The binder, an antibody Fv, covered a largely helical surface of H/ACA ribonucleoprotein complex subunit 2, together with the adjoining loops. This surface mixed acidic side chains with lysines and arginines, and offered a few aromatic and aliphatic residues to rest against.

Target sequence: MGKDKEEPTSVPQKLCPIAKPLADEKLKKKVLKLTKKAAKKKQVKRGVKEVVKALRKNTKGVCIIAGDISPIDVITPIPVMCEDRDVPYVYVNSKEELGAAGQTKRPTSCMLLLPKPLKGPSEEDAEYTEAYEDVFKKVKAVQYSG

Starting design: VH: QVQLQESGPGLVKPSETLSLTCTVSGFTKGHASRHWVRQAPGKGLEWLGVIIYDGDTDYNTPFTSRLTISVDTSKNQFSLKLSSVTAADTAVYYCARKDGRGRMHWGQGTLVTVSS VL: EIVLTQSPDFQSVTPKEKVTITCRASQSVFGWLHWYQQKPDQSPKLLIKHADELQSGIPSRFSGSGSGTDFTLTINSLEAEDAATYYCQQNSGSLRTFGQGTKLEIK

Backbone model:
Amino acid sequence: MGKDKEEPTSVPQKLCPIAKPLADEKLKKKVLKLTKKAAKKKQVKRGVKEVVKALRKNTKGVCIIAGDISPIDVITPIPVMCEDRDVPYVYVNSKEELGAAGQTKRPTSCMLLLPKPLKGPSEEDAEYTEAYEDVFKKVKAVQYSG
Amino acid sequence: QVQLQESGPGLVKPSETLSLTCTVSGFTKGHASRHWVRQAPGKGLEWLGVIIYDGDTDYNTPFTSRLTISVDTSKNQFSLKLSSVTAADTAVYYCARKDGRGRMHWGQGTLVTVSS
Amino acid sequence: EIVLTQSPDFQSVTPKEKVTITCRASQSVFGWLHWYQQKPDQSPKLLIKHADELQSGIPSRFSGSGSGTDFTLTINSLEAEDAATYYCQQNSGSLRTFGQGTKLEIK
């Protein structure tokens, strides 16, 4: 169900031209909630350098990108790398909100949310797994409509 | 548009190295991952390995000691070498390319028979 | 290693019938499960990516569902041209594995 993506009237946002697909408010809330859970479990990679390194090593996840990053060339490799690695991705409009969800006081350009810890045995966490699968499905649907 | 073609010997003797080349034609700009998959006669598909755009490889576990995948970007080709073959390695071998938009293109496959 | 087990191995079906093929993973692959079709003497063809994303050019009678460990491919009104072997495939990590395949034949 495609709707025209008009800017919200409450707060102007400076989005880069390539910030597509952008999460609507409902999806954004789910994404940021999952980001917070993932950060508490230390199942995140944060920032361009860590995310690029993880994607190069074929680390699977869901990638969240801030749509207000400047300059734009900092972020342009991320969508391409995600497509190459079959990693769903979506933009959110605020690097500050993404950073806060990721348990940091700094604005954050991108996050890679991991389904399981990279190292060591993973404990069963049905709540996280369910939330992760829901976000994965919804991000995939928005990223690649057709 | 994008086409892949496997080439190499159709008959290989036991204990020797199976060597195949996949030639890619058509417009192929952008990142890609390059795969080898095989299918023994009457059997299912078996993924052998991949080489990704930056040169890293992932090989299926039974093949880690025998398999080498490489790319020659100047010739738009990628290759498979499988050492120490036995009759169990007789199969149709497919090359495949996944582009940056996730589209898959496959070669038509080539039968390689391992026999004395 | 993640093992994918398909059911059934073989099914003989009448045109226009609904067909359901299942794929069970030995551990969660989340949504990194894909479906391929291979017609006799042809190379495999990607039908569905990420469990339920129908690929361009694939008829809408094909659909997929599932997440985690249990996945389903559905053909809602079988056509004669759908006679083929169907494989699920996962890439939830660096390794990729296929299910053993499900062969559909038309009566």

Numbering runs sequentially along each chain rather than by an antibody scheme, and binder residues are labelled heavy or light. All structures and outcomes were computed, and none was checked by experiment. Each round was compared with the parent, the best design up to that point.

## Round 1: light Gly31Arg/Asp52Glu

Light Gly31Arg/Asp52Glu was predicted to be damaging and was dropped. In the parent, light Gly31 grazed target Phe136, while light Asp52 formed salt bridges with target Lys137 and Lys140. The variant could not be placed reliably. An arginine near those lysines may have been repelled, but the pair did not separate its substitutions.

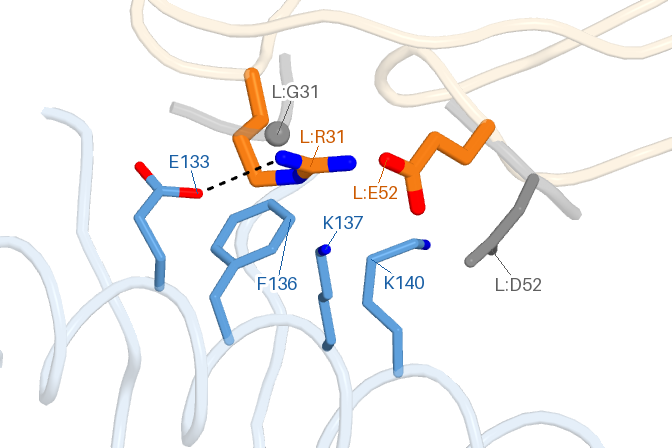
Light Gly31Arg/Asp52Glu, with old side chains in gray, new ones in orange, and target Glu133, Phe136, Lys137 and Lys140 in blue. The close-ups each come from a single predicted structure, whose polar contacts are dashed; the text follows the consensus of the predictions, so the two can differ.

## Round 2: light Trp32Tyr

Light Trp32Tyr was expected to hurt severely, so the parent stayed. The tryptophan had lain against target Lys60, Gly61, Asp86, Pro88 and Phe136 and hydrogen-bonded to the Asp86 backbone. No dependable pose emerged with tyrosine, whose smaller ring probably could not reproduce that combination of packing and bond geometry.

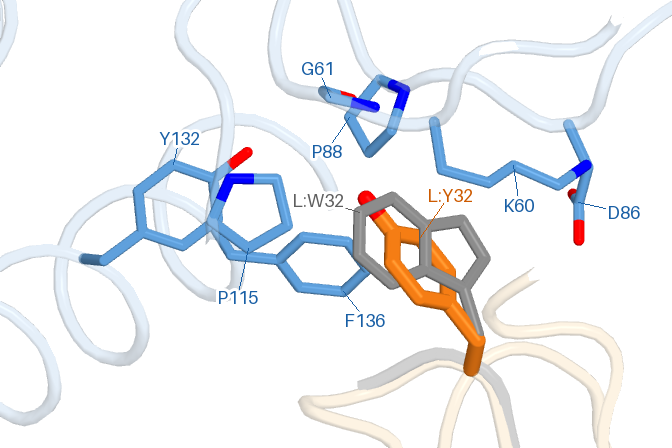
Light Trp32Tyr laid onto the parent's pose, among target Lys60, Gly61, Asp86, Pro88 and Phe136.

## Round 3: light Trp32Tyr/Glu53Phe

Light Trp32Tyr/Glu53Phe was predicted to be damaging and was not kept. Besides removing the tryptophan, it replaced a glutamate that had rested on target Tyr144. The setback was smaller than with light Trp32Tyr alone, so the phenylalanine may have compensated in part, but the pose was too uncertain to show how.

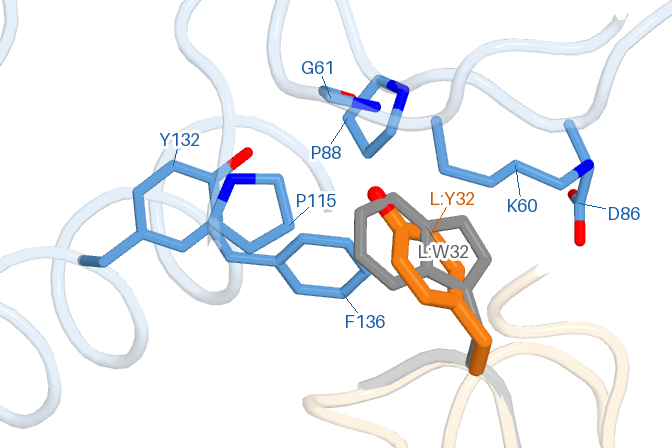
Light Trp32Tyr from this pair, superimposed on the parent's pose near target Lys60, Asp86, Pro88 and Phe136.

## Round 4: light Gly93Thr

Light Gly93Thr was predicted to be tolerated, with no gain to carry forward. Like the glycine, the threonine only brushed target Asn58 and Lys60. Light Trp32 picked up a contact with target Pro115, to no evident benefit.

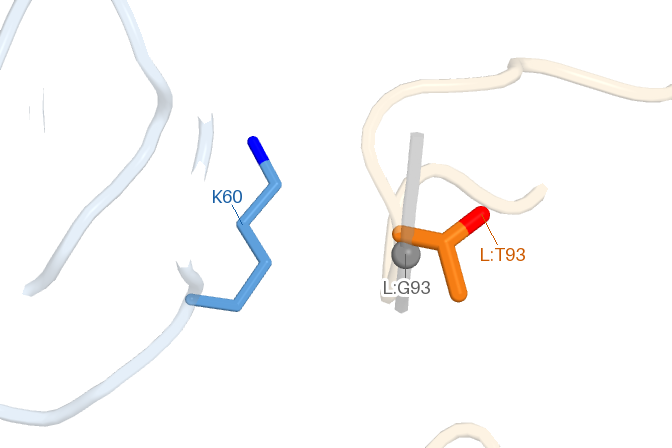
Light Gly93Thr beside target Lys60.

## Round 5: light Ser28Asp

Predicted to be highly damaging, light Ser28Asp was discarded. The serine had made only glancing contact with target Lys116, and the variant had no trustworthy pose. The contacts did not explain so large a loss, although repulsion from nearby target Glu133 was one possibility.

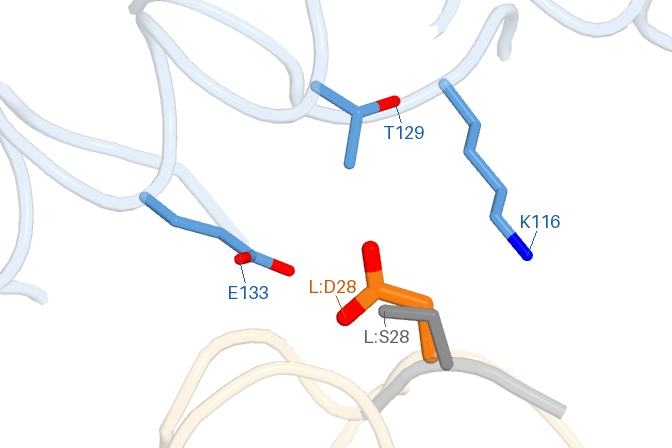
Light Ser28Asp laid onto the parent's pose, with target Lys116, Thr129 and Glu133.

## Round 6: light Ser92Tyr

Light Ser92Tyr was expected to help greatly, and the variant became the parent. Serine had scarcely reached target Lys60, whereas tyrosine packed against it. An aromatic ring can cover the hydrocarbon stem of a lysine while leaving its charge in water, which probably accounted for the gain. The hydrogen bond from heavy Asp58 to target Asn58 was lost.

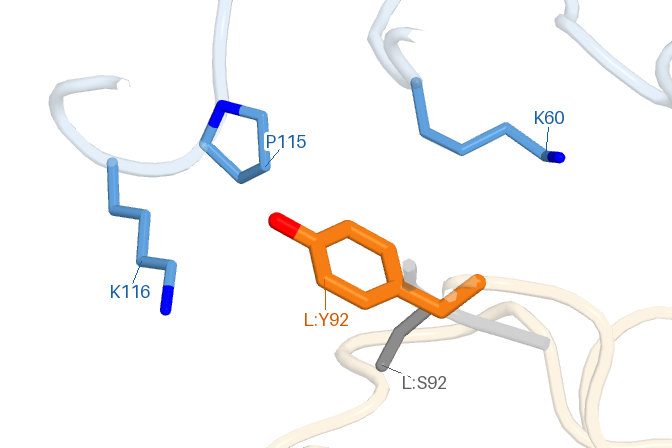
Light Ser92Tyr with target Lys60, Pro115 and Lys116.

## Round 7: light Asp52Glu

On its own, light Asp52Glu was predicted to be neutral, and aspartate was retained. The longer side chain traded a salt bridge with target Lys140 for a bridge and packing with Lys137. Elsewhere, heavy Lys98 bonded to the target Glu83 backbone and light Trp32 regained target Pro88. This pointed to light Gly31Arg as the likelier problem in round 1, though the parent had since changed.

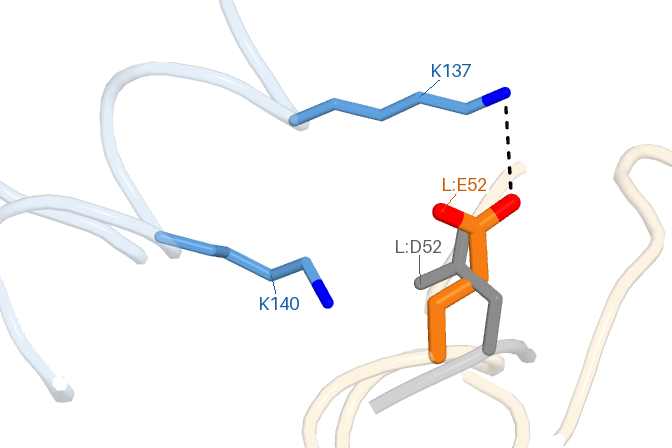
Light Asp52Glu with target Lys137 and Lys140.

## Round 8: heavy His31Asp/light Trp32Tyr

Heavy His31Asp/light Trp32Tyr was expected to hurt and was set aside. Heavy Asp31 rested on target Val80 as the histidine had. Light Tyr32 packed against target Lys60, Asp86, Pro88 and Phe136, but its hydrogen bond went to the backbone of Gly61 instead of Asp86. New contacts from light Asn91 to target Asp86 and light Arg96 to target Asp84 did not compensate. Round 2 made the tyrosine the likely cause, without clearing the aspartate.

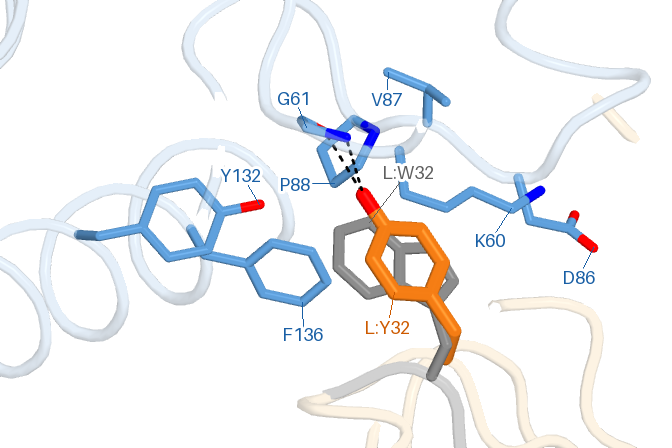
Light Trp32Tyr among target Lys60, Gly61, Asp86, Pro88 and Phe136.

## Round 9: heavy Ile52Tyr

Heavy Ile52Tyr was predicted to be advantageous and was carried forward. Isoleucine had only skimmed target Asp84 and Arg85, while tyrosine lay against both and hydrogen-bonded to target Asn58. Heavy Asp54 and Asp56 gained salt bridges to target Arg85, and heavy Asp58 recovered its bond to target Asn58. The ring seemed to seat this acidic loop better, outweighing lost contacts from heavy Tyr53 to target Met81 and from light His50 to the target Asp86 backbone.

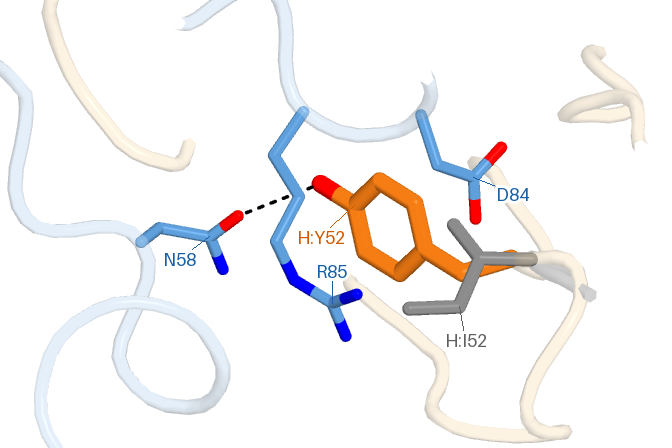
Heavy Ile52Tyr with target Asn58, Asp84 and Arg85.

## Round 10: light Ser56Asp

Light Ser56Asp was expected neither to help nor to hurt, and the parent stood. Neither side chain made lasting contact with the target, so the added charge presumably faced solvent.

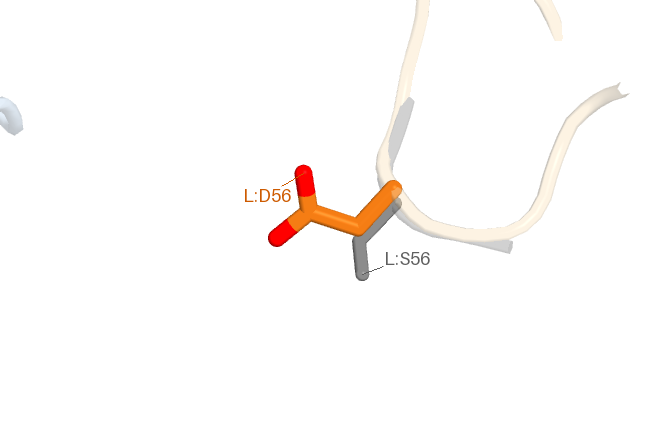
Light Ser56Asp, with no target residue close enough to be drawn.

## Round 11: heavy Tyr52Phe/light Gly31Leu

Together, heavy Tyr52Phe/light Gly31Leu were predicted to be advantageous, and both entered the parent. Heavy Phe52 gave up the hydrogen bond to target Asn58 but stayed against Asp84 and Arg85, suggesting that the ring mattered more than the hydroxyl. Light Leu31 packed against target Glu133, Phe136 and Lys137, where glycine had hardly reached Phe136. Filling that space was a plausible source of the gain, but neither substitution was tried alone.

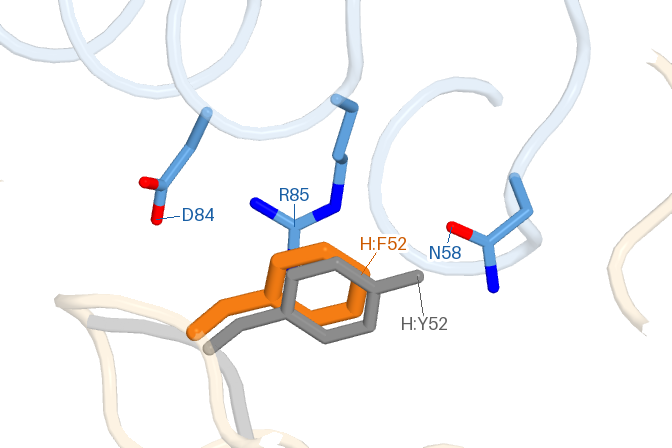
Heavy Tyr52Phe with target Asn58, Asp84 and Arg85.

## Round 12: light Lys49Trp

The framework substitution light Lys49Trp was predicted to be tolerated but was not adopted. The lysine had hydrogen-bonded to target Tyr144 while sitting near the like charge of target Lys140. Tryptophan instead leaned on target Asp86 and Tyr144, and heavy Lys98 formed a salt bridge with that aspartate. The gains may simply have balanced the lost hydrogen bond.

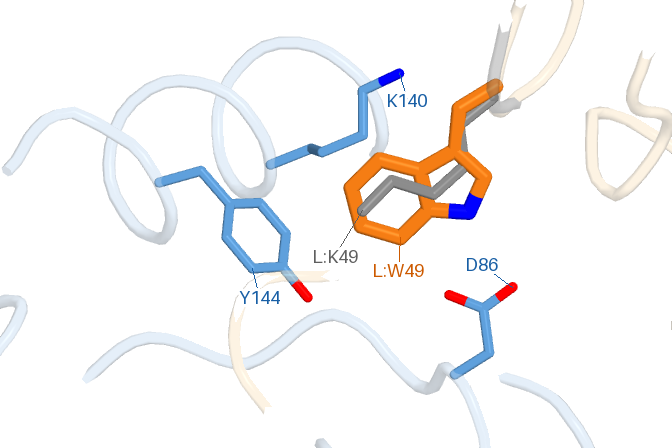
Light Lys49Trp with target Asp86, Lys140 and Tyr144.

## Round 13: heavy His31Lys/Ala32Arg

Little change was expected from heavy His31Lys/Ala32Arg, and the parent was kept. Heavy His31 had packed against target Val80 and Glu83 and hydrogen-bonded to the latter, contacts the lysine largely lost. Heavy Arg32 took up target Glu83 through packing and a salt bridge, where alanine had merely grazed Asp84. Heavy Lys98 also bonded to the target Glu83 backbone, and light Lys49 paired with target Asp86. One position apparently recovered what the other surrendered.

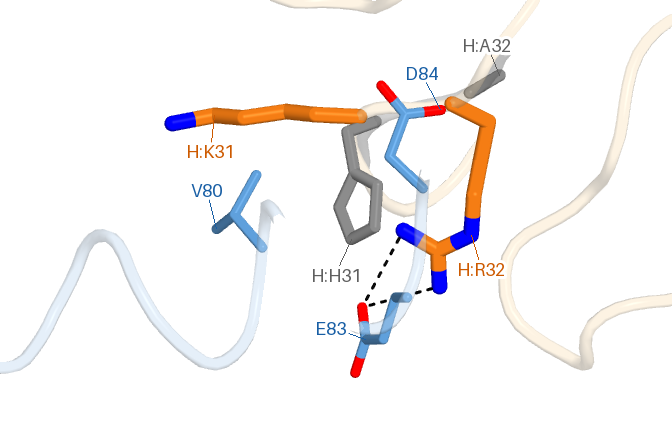
Heavy His31Lys/Ala32Arg with target Val80, Glu83 and Asp84.

## Round 14: light Ser94Glu

Light Ser94Glu was predicted to be neutral and was left out. Serine had lightly touched target Lys57 and Asn58. Despite the nearby lysine, glutamate found no steady partner.

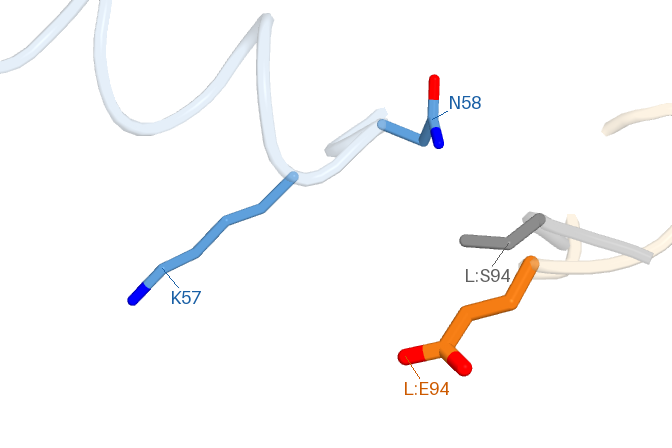
Light Ser94Glu near target Lys57 and Asn58.

## Round 15: heavy Asp58Pro/light Leu31Thr

Heavy Asp58Pro/light Leu31Thr was predicted to be damaging, leaving the parent in place. Proline removed the hydrogen bond to target Asn58, and threonine reduced the leucine's packing to a faint contact with target Phe136. The backbone bond from heavy Ser33 to target Asp84 also went. Heavy Asp54, heavy Lys98 and light Gly93 gained polar contacts with target Arg56, Glu83 and Asn58, respectively, without making up the difference. Either substitution could have been responsible.

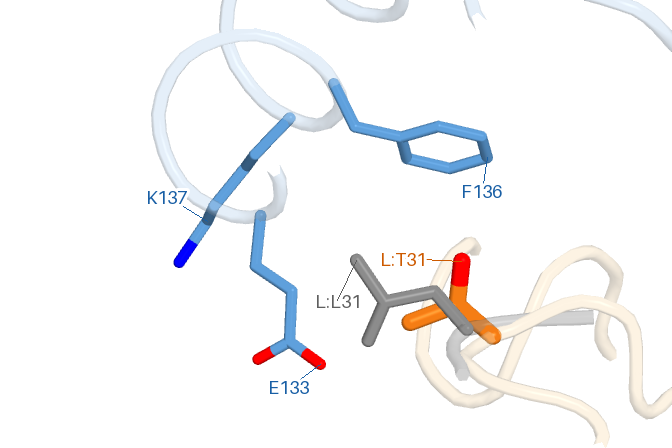
Light Leu31Thr from this pair, with target Glu133, Phe136 and Lys137.

## Round 16: light Leu31Thr

Alone, light Leu31Thr was expected to hurt, so leucine stayed. Threonine again lost target Glu133 and Lys137 and scarcely met Phe136, while light Tyr92 slipped off target Pro115. The shorter, more polar side chain probably could not fill the space against the helix, which supported a role for leucine in the gain of round 11.

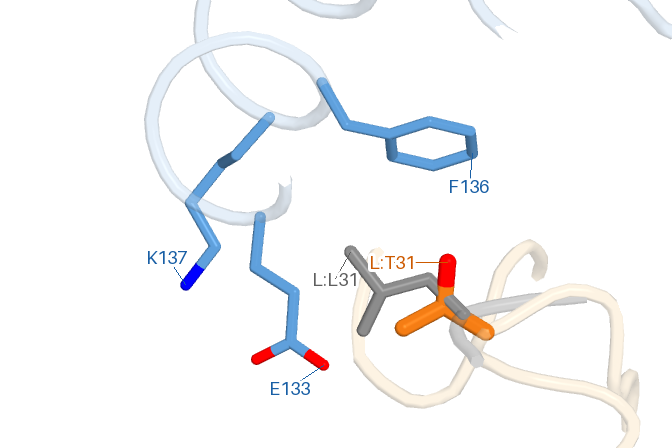
Light Leu31Thr with target Glu133, Phe136 and Lys137.

## Round 17: heavy Lys98His/light His50Leu

Heavy Lys98His/light His50Leu was predicted to be tolerated and did not displace the parent. Light Leu50 stayed against target Phe136 and Lys140, with a backbone hydrogen bond to the latter, but lost the histidine's hold on target Asp86. Heavy His98 hydrogen-bonded to that aspartate, which the lysine had only brushed. Light Lys49 also paired with it and no longer lay near target Lys140, which gained a salt bridge from light Asp52. Although light Trp32 lost its packing on target Asp86, the exchange of partners seemed to even out.

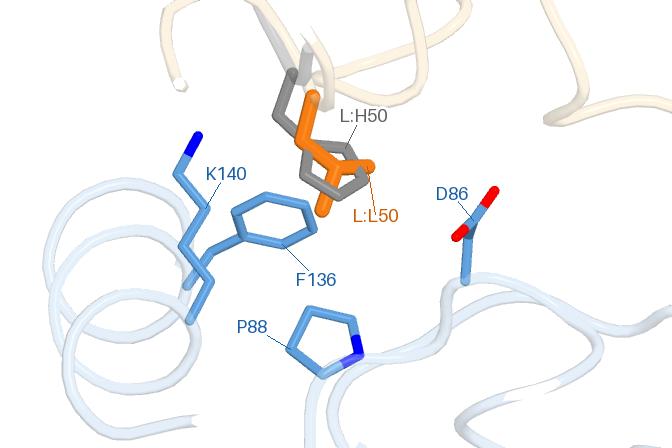
Light His50Leu with target Asp86, Pro88, Phe136 and Lys140.

## The best design and what the target favored

The round 11 variant ranked highest, with a confidently modelled interface predicted to be far better than that of the start. It differed from the start by heavy Ile52Phe and light Gly31Leu/Ser92Tyr.

Final design: VH: QVQLQESGPGLVKPSETLSLTCTVSGFTKGHASRHWVRQAPGKGLEWLGVIFYDGDTDYNTPFTSRLTISVDTSKNQFSLKLSSVTAADTAVYYCARKDGRGRMHWGQGTLVTVSS VL: EIVLTQSPDFQSVTPKEKVTITCRASQSVFLWLHWYQQKPDQSPKLLIKHADELQSGIPSRFSGSGSGTDFTLTINSLEAEDAATYYCQQNYGSLRTFGQGTKLEIK

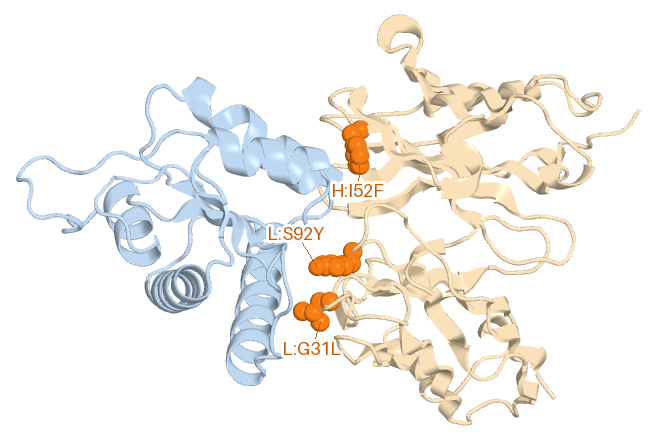
The whole final complex, with the target in pale blue, the binder in pale orange and side chains that differ from the start as orange spheres.

The predictions favored large aromatic or aliphatic side chains at a few positions on this charged surface. These were tryptophan at light 32 against target Lys60, Asp86 and Phe136, tyrosine at light 92 over target Lys60, leucine at light 31 against target Glu133, Phe136 and Lys137, and an aromatic ring at heavy 52 over target Asp84 and Arg85.

Polar contacts surrounded them. Heavy Asp54, Asp56 and Asp58 engaged the patch of target Arg56, Asn58 and Arg85, light His50 and Asn91 bonded to target Asp86, and either acidic residue served at light 52 beside target Lys137 and Lys140. Reshuffling polar partners, or adding charge where it found no partner, brought no predicted gain. The predictions argued against shrinking light Trp32 to tyrosine, placing threonine or probably arginine at light 31, and introducing aspartate at light 28.